# Fitting a nanobody to a CheW-like domain

The surface this nanobody covers is a patch of strands and helices rich in leucine, isoleucine and other nonpolar residues, along with a loop that mixes hydrophobic and acidic side chains. It belongs to a CheW-like domain-containing protein from Gammaproteobacteria.

The target sequence: MSDNSQALSCVMIPMNGRQLLLPNVSIAEVVDYASTDAGTNTPEWLVGYLNWRGLNLPVISYDAANGATLTIPGDNRGRIVVLNTIGDEHQKVPFMAMVTQGIPSQARLSEEQIRKLDGDTGPADLMQVEVEGDTAWIPNLEYLESLAAEVAH

The starting nanobody: DVQLVESGGGLVQPGGSLRLSCAASGFVLLIQVMGWFRQAPGKEREFIGAIRIVSGKTYYAVSEKGRFTISRDNSKNTLYLQMNSLRPEDTAVYYCAAALSGSGTFTEEMFHYWGQGTLVTVSS

Predicted complex (target, then binder):
Amino acid sequence: MSDNSQALSCVMIPMNGRQLLLPNVSIAEVVDYASTDAGTNTPEWLVGYLNWRGLNLPVISYDAANGATLTIPGDNRGRIVVLNTIGDEHQKVPFMAMVTQGIPSQARLSEEQIRKLDGDTGPADLMQVEVEGDTAWIPNLEYLESLAAEVAH
Amino acid sequence: DVQLVESGGGLVQPGGSLRLSCAASGFVLLIQVMGWFRQAPGKEREFIGAIRIVSGKTYYAVSEKGRFTISRDNSKNTLYLQMNSLRPEDTAVYYCAAALSGSGTFTEEMFHYWGQGTLVTVSS
């Protein structure tokens, strides 16, 4: 069976010291990182807001939402990924955004190239996987979307 | 890719019950939603209900409230549809579907993978 006939288009998203795996269909757009402020008295995981196609999207830090320290990407390294939401809050928050620590990359992956690992997971993780010999995490999108919904306008 | 295989269809008398199964295989780790649709002859494919994989929350079409129950076997990536009090108008091909992302509206277009269907016939 050829890899092309059974492969899924995926995106690998760099975060702090790890990468996320998502299907390509989850990604609405990747835009340049621009510094922003969340304001005062806001959750640590809220980076700020992005004006995107007439919408004011919350920008979440996966790392902070997962219990790590908030990390702002360095010059020329980070992006903002806009995601299609999948959870119960979709009608209120059809899109959300996440800051990245590097440029997301595409990969076509078959079942044989991915296997589940028994690693520890934080609240923003569903599972750890091995992807072609590298480690990645599948994020808990419903959890991250629930956070975005708390701060959405 | 993801492969979905329905089973459990067949002939049943009005008032009877039937349980359909859908086995998911392949690249199942990224599935976020699974659901059931049906298509009667000459009609458009109709949403029956869905389950969100992580939360386990179920959703049903308004017209099917109370007669059908969706459940999932956490260990086997298998989705079930329990159908009770079947009527002749329930005769259709029943489809399992899966989504990698989507919206809170469970339209046909939000589902990325589909099974081949299993025929349910309700008649005397």

Every structure and binding effect described here is predicted by computation, not measured. Residues are numbered sequentially along each chain, without an antibody numbering scheme. All mutations are in the nanobody, and each variant is built on and compared with the reference, the best design so far.

## 1. What does Gly26→Arg/Gly102→Ser do at the edges?

Gly26 in CDR1 grazes target Glu111, and Gly102 in CDR3 grazes target Thr85, Ile86 and His90. The modelled interaction is about the same, so the starting design remains the reference. The variant cannot be placed reliably on the target, leaving its new contacts unknown.

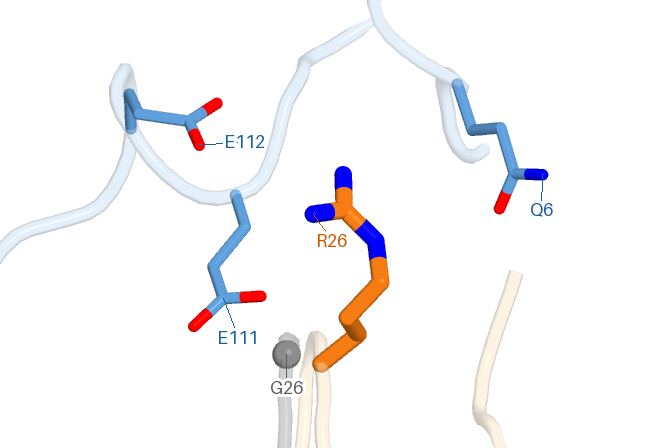
Gly26→Arg near target Gln6, Glu111 and Glu112, with the old residue gray, the new one orange and the target's residues blue. These views use one predicted model apiece and draw its polar contacts as dashes; the text counts only contacts that most of the models share.

## 2. What happens with Arg52→Gln?

Arg52 in CDR2 forms a salt bridge with target Asp88, rests on Gly87 and hydrogen-bonds to the Ile86 backbone. With glutamine, the modelled interaction gets stronger, and this becomes the reference.

Gln52 lies against target Glu142, which gains a hydrogen bond from binder Ser55, while binder Tyr59 loses its bond to target Asp88. Engaging Glu142 may outweigh the lost loop contacts.

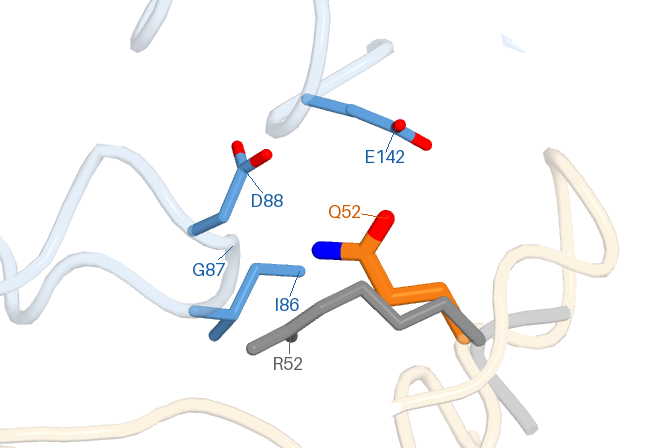
Arg52→Gln with target Ile86, Gly87, Asp88 and Glu142.

## 3. How does Phe27→Ser fare?

Phe27 in CDR1 spreads across target Gln6, Ala7, Leu8, Leu109, Ser110, Glu111 and Ile114. Serine makes the modelled interaction far weaker and is discarded. No dependable binding geometry emerges, but a small polar side chain probably leaves this partly greasy patch uncovered.

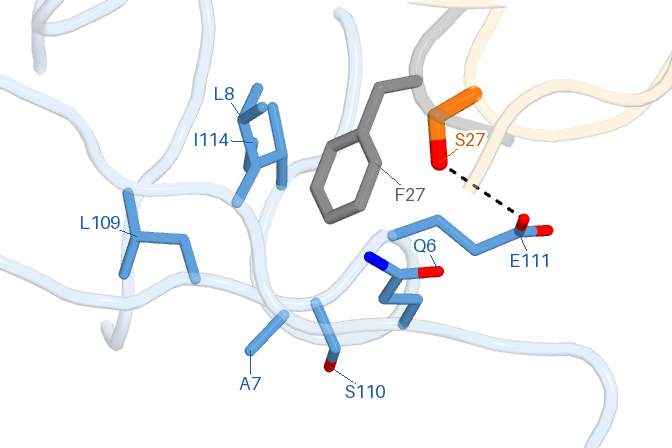
Phe27→Ser with target residues including Leu8, Leu109 and Ile114.

## 4. What follows from Ser55→Arg/Leu100→Val/Tyr113→Trp?

Ser55 in CDR2 hydrogen-bonds to target Glu142. In CDR3, Leu100 sits against target Leu8, Pro23 and Val25, with a backbone hydrogen bond to Ser26, while Tyr113 skims target Leu8.

The modelled interaction weakens, and the reference stays. The new arrangement is uncertain. Valine may fall short of leucine's contacts, but any of the three mutations could be responsible.

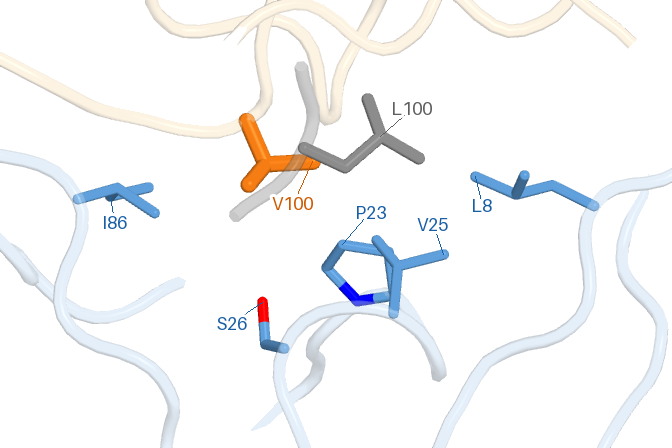
Leu100→Val with target Leu8, Pro23, Val25, Ser26 and Ile86.

## 5. Where does Leu30→Phe/Gln52→Arg/Met110→Tyr lead?

Leu30 in CDR1 contacts target Pro23 and Ile138, Gln52 meets target Glu142, and Met110 in CDR3 leans on target Ile86. Predicted strength hardly moves, and none of these mutations is kept.

Phe30 adds target Leu8, Leu21 and Leu22, and Arg52 restores its salt bridge. However, Tyr110 only brushes Ile86, and binder Ser55 and Ser101 lose hydrogen bonds. Gains and losses may cancel.

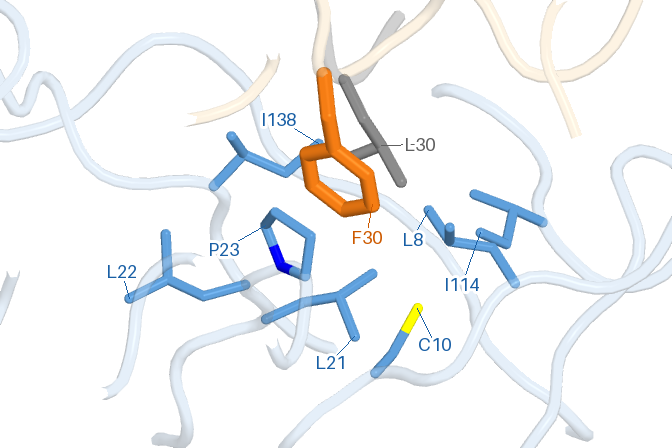
Leu30→Phe with target residues including Leu8, Leu21, Pro23 and Ile138.

## 6. What is the effect of Ser101→Ala?

Ser101 in CDR3 hydrogen-bonds to the backbone of target Val25 and touches Ser26. The modelled interaction holds roughly level, so serine stays. Alanine keeps the Ser26 contact but lacks the bonding hydroxyl. A new backbone hydrogen bond between binder Gly104 and target Thr85 may compensate.

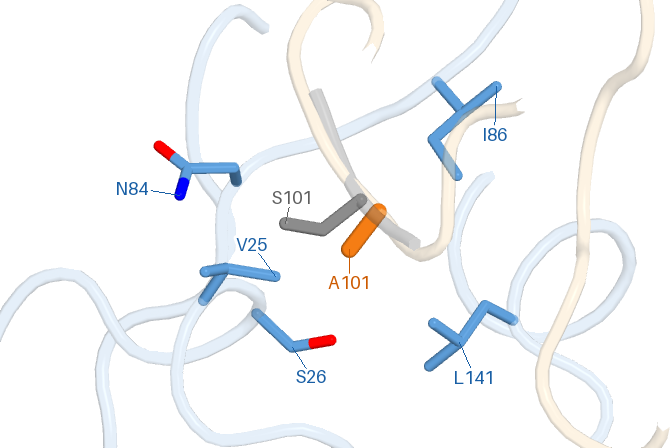
Ser101→Ala with target residues including Val25 and Ser26.

## 7. How does CDR1 respond to Phe27→Leu/Leu30→Met/Gln32→Leu?

Phe27 covers the patch around target Leu8 and Ile114, Leu30 meets target Pro23 and Ile138, and Gln32 rests on target Ile86. Together the mutations strengthen the modelled interaction, and all three are carried forward.

Leu27 covers less, touching target Leu8, Ser110 and Glu111. Met30 reaches target Leu8, Leu21 and Pro23, and Leu32 gives Ile86 a nonpolar partner. Aliphatic side chains plausibly suit this surface, though no single mutation can take the credit.

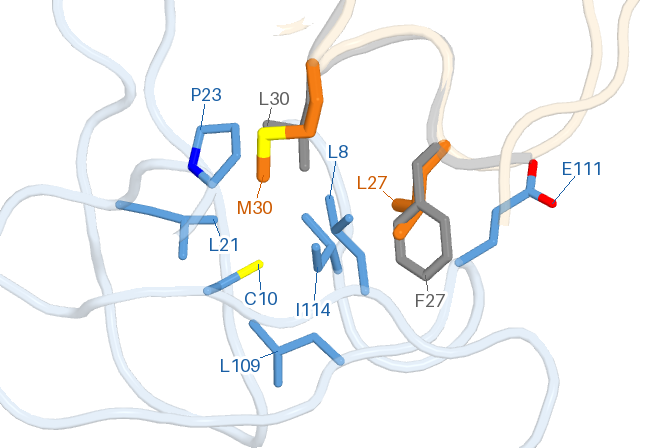
Phe27→Leu/Leu30→Met with target residues including Leu8, Leu21, Pro23 and Glu111.

## 8. Does Thr105→Leu change anything?

Thr105 in CDR3 makes only glancing contact with target Gln91. The modelled interaction gets stronger, and leucine joins the reference. Leu105 now settles against Gln91, probably because its longer side chain reaches the glutamine's methylene groups. Even polar residues offer carbon surface for packing.

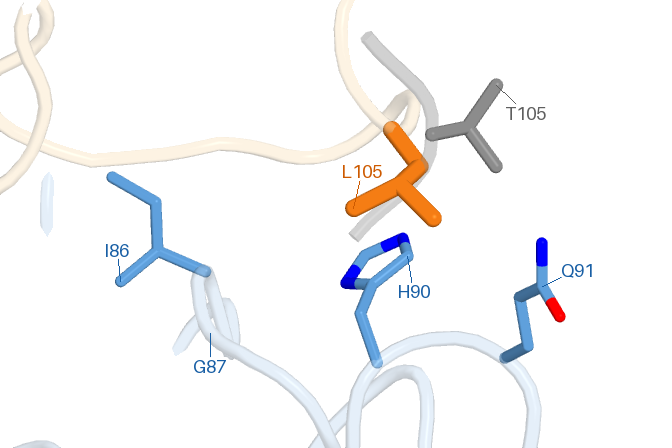
Thr105→Leu with target Ile86, Gly87, His90 and Gln91.

## 9. What comes of Leu29→Phe?

Leu29 in CDR1 touches target Met127. Phenylalanine gives a stronger modelled interaction and is kept. The ring holds on to Met127 and extends to target Ile114 and Ile138, suggesting that it fills hydrophobic space that leucine leaves open.

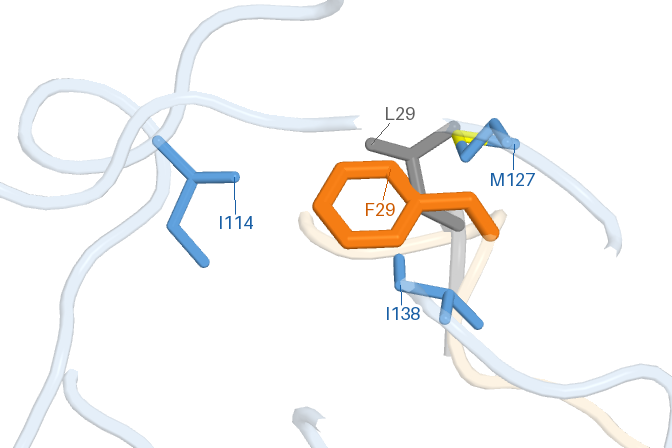
Leu29→Phe with target Ile114, Met127 and Ile138.

## 10. Does Met34→Glu matter?

Met34 in CDR1 has no consistent contact with the target. The modelled interaction is essentially unchanged, and the reference stands. Glu34 finds no lasting partner on the target either, which may be why the added charge has little effect.

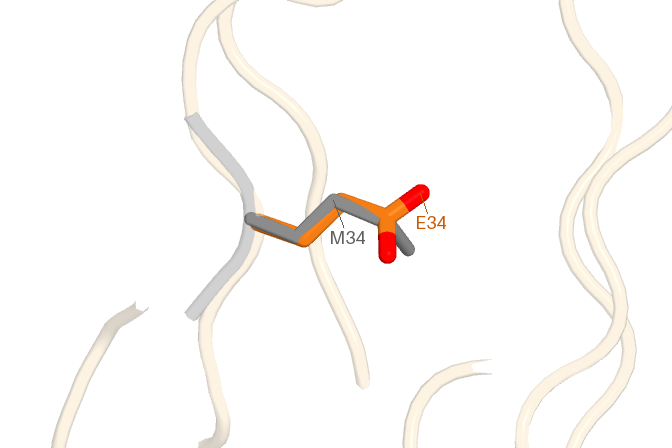
Met34→Glu, with no target residue close enough to draw.

## 11. What about Met34→Glu/Phe106→Tyr?

The same mutation now accompanies one at Phe106 in CDR3, which lightly brushes target Ile86. This pair strengthens the modelled interaction, and both enter the reference.

Since Glu34 alone changes little, Tyr106 seems to matter, by itself or in combination. The contacts do not explain why: Tyr106 still only brushes Ile86, Glu34 remains without a steady target partner, and binder Gln52 loses a hydrogen bond to target Glu142.

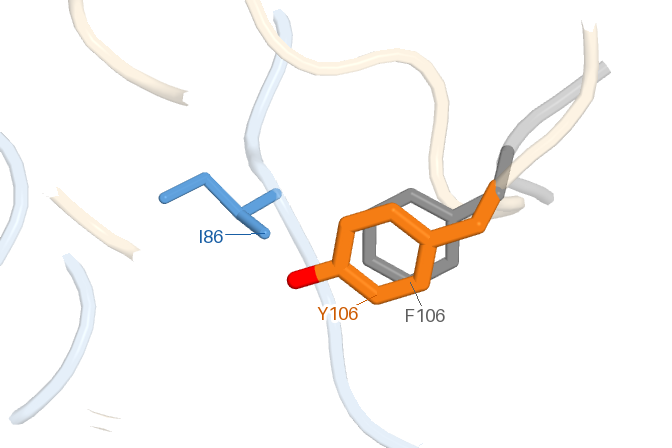
Phe106→Tyr beside target Ile86.

## 12. How does the interface take Phe29→Val/Leu32→Arg/Leu100→Asp?

Phe29 contacts target Ile114, Met127 and Ile138; Leu32 contacts target Ile86; and Leu100 contacts target Leu8, Pro23 and Val25. The modelled interaction becomes far weaker, and the variant is dropped.

There is no trustworthy structure to inspect. Shrinking one hydrophobic side chain and putting charges against nonpolar partners are both likely costs, but they cannot be separated here.

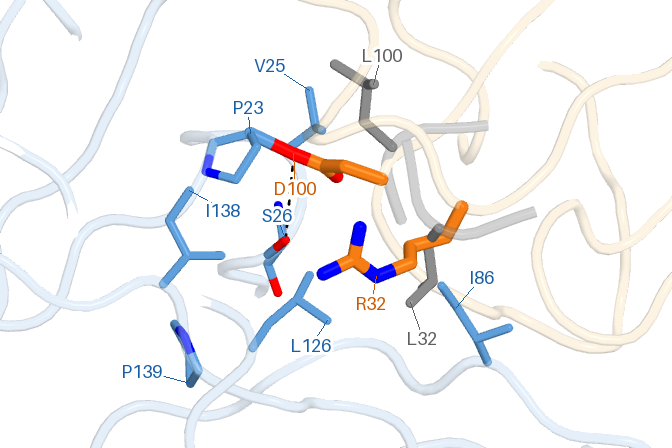
Leu32→Arg/Leu100→Asp with target residues including Pro23, Val25 and Ile86.

## 13. What does Leu100→Thr do alone?

This variant changes only the leucine lying against target Leu8, Pro23 and Val25. Predicted binding weakens sharply, so leucine stays. Threonine's placement is uncertain, but it is shorter, polar and branched near the backbone, so it probably cannot cover the same nonpolar surface.

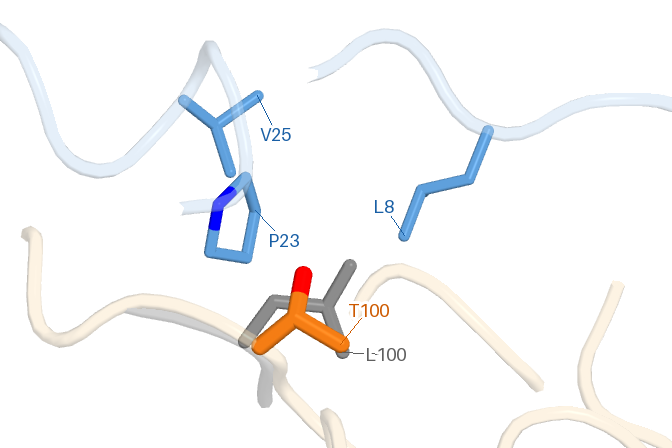
Leu100→Thr with target Leu8, Pro23 and Val25.

## 14. What does one more carbon do in Val33→Ile?

Val33 in CDR1 rests against target Ile86. The modelled interaction gets weaker, and valine is retained. Ile33 touches the same residue, so the contacts offer no clear explanation. The extra bulk might crowd an already close fit.

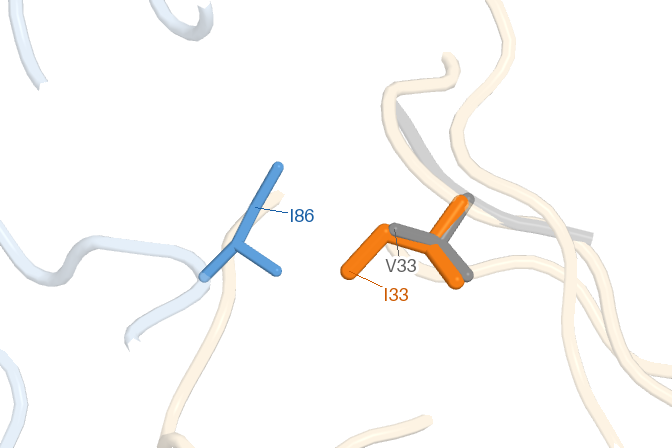
Val33→Ile beside target Ile86.

## 15. How does CDR3 handle Leu100→Trp/Gly102→Ser?

Leu100 occupies its patch on target Leu8, Pro23 and Val25, while Gly102 skirts target Asn84, Thr85 and Ile86. The result is a far weaker modelled interaction, and neither mutation is kept.

No reliable complex is predicted. Tryptophan may be too bulky here, and it is the likelier cause because Ser102 also appears in the neutral first variant, although neither mutation is tested alone.

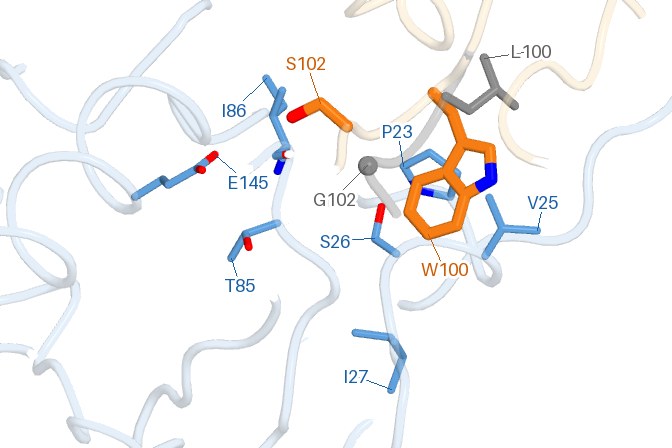
Leu100→Trp/Gly102→Ser laid onto the earlier design's pose, near target residues including Pro23, Val25, Thr85 and Ile86.

## 16. What results from Phe29→Leu/Val54→Glu?

Phe29 spans target Ile114, Met127 and Ile138. Val54 in CDR2 touches target Leu126 and Glu142, and its backbone hydrogen-bonds to that glutamate. The modelled interaction weakens greatly, leaving the reference in place.

Leu29 retains only Met127, and Glu54 only Leu126. Undoing the earlier gain at position 29 probably contributes, and the new negative charge may also repel target Glu142.

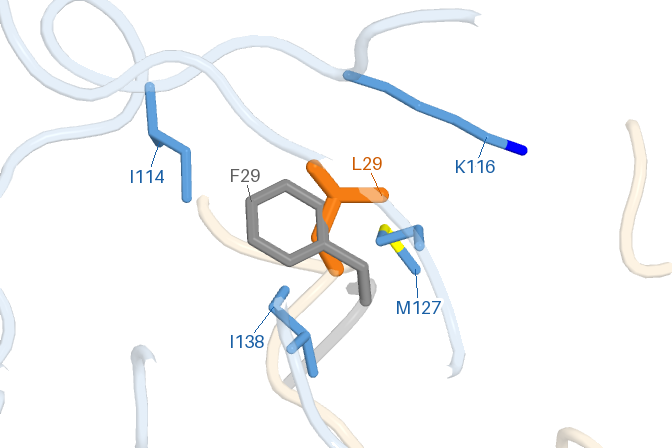
Phe29→Leu with target Ile114, Lys116, Met127 and Ile138.

## 17. How does Ser101→Ala fare on this reference?

Ser101 now both touches target Val25 and hydrogen-bonds to its backbone. This time alanine makes the modelled interaction far weaker, and it is rejected.

Ala101 contacts target Val25 and Ser26 without the hydrogen bond, and binder Gln52 loses contact with target Ile86. The same bond disappears in variant 6 with little effect, so its loss alone is not the explanation. One possibility is that no new bond compensates here.

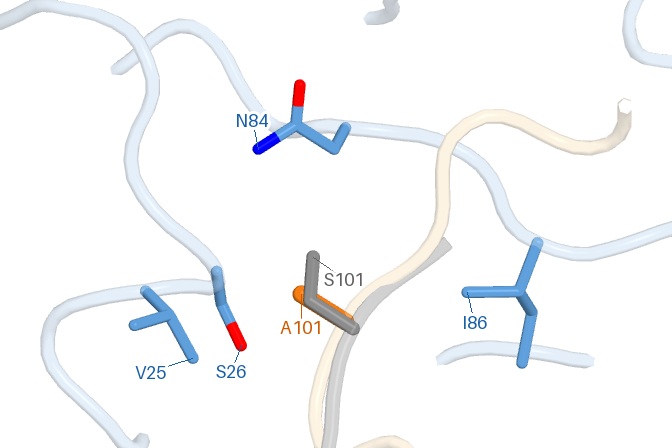
Ser101→Ala with target Val25, Ser26, Asn84 and Ile86.

## The resulting design

The best design is variant 11, with a modelled interaction far stronger than at the start and a confidently predicted interface. It carries Phe27→Leu/Leu29→Phe/Leu30→Met/Gln32→Leu/Met34→Glu/Arg52→Gln/Thr105→Leu/Phe106→Tyr.

Its sequence: DVQLVESGGGLVQPGGSLRLSCAASGLVFMILVEGWFRQAPGKEREFIGAIQIVSGKTYYAVSEKGRFTISRDNSKNTLYLQMNSLRPEDTAVYYCAAALSGSGLYTEEMFHYWGQGTLVTVSS

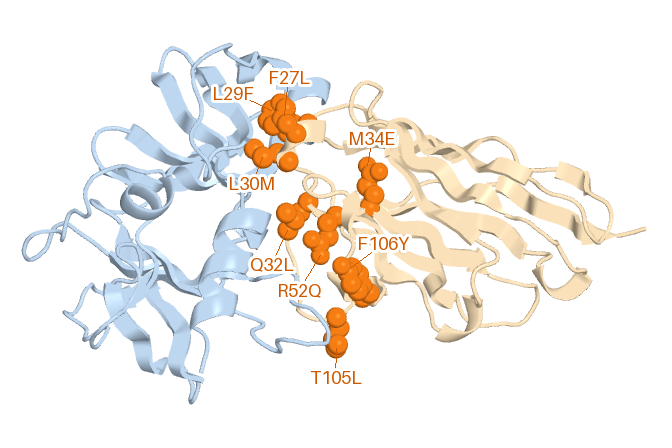
The final complex, with the target pale blue, the binder pale orange and side chains that differ from the start as orange spheres.

## What this target wants from a binder

The predictions favor hydrophobic side chains sized to their sites. Binder position 100 suits leucine against target Leu8, Pro23 and Val25, while position 29 prefers phenylalanine across target Ile114, Met127 and Ile138. Position 27 needs nonpolar bulk, and leucine serves well there alongside Met30 and Leu32. Valine at 33 and leucine at 105 suit target Ile86 and Gln91, respectively. Tyr106 is favored in the company of Glu34, for unclear reasons.

Around this core, the favored design uses Gln52, Ser55 and the CDR2 backbone to engage target Glu142, and pairs Lys57 with target Asp88. Ser101 hydrogen-bonds to target Val25, and the CDR3 backbone bonds to target Thr85 and Ile86.

The predictions argue against small polar residues at 27 or 100 and isoleucine at 33. Less directly, they disfavor charge or a change of size at 100, and an acid at 54. They also discourage removing the Ser101 hydroxyl from the final interface, even though an earlier reference tolerates it.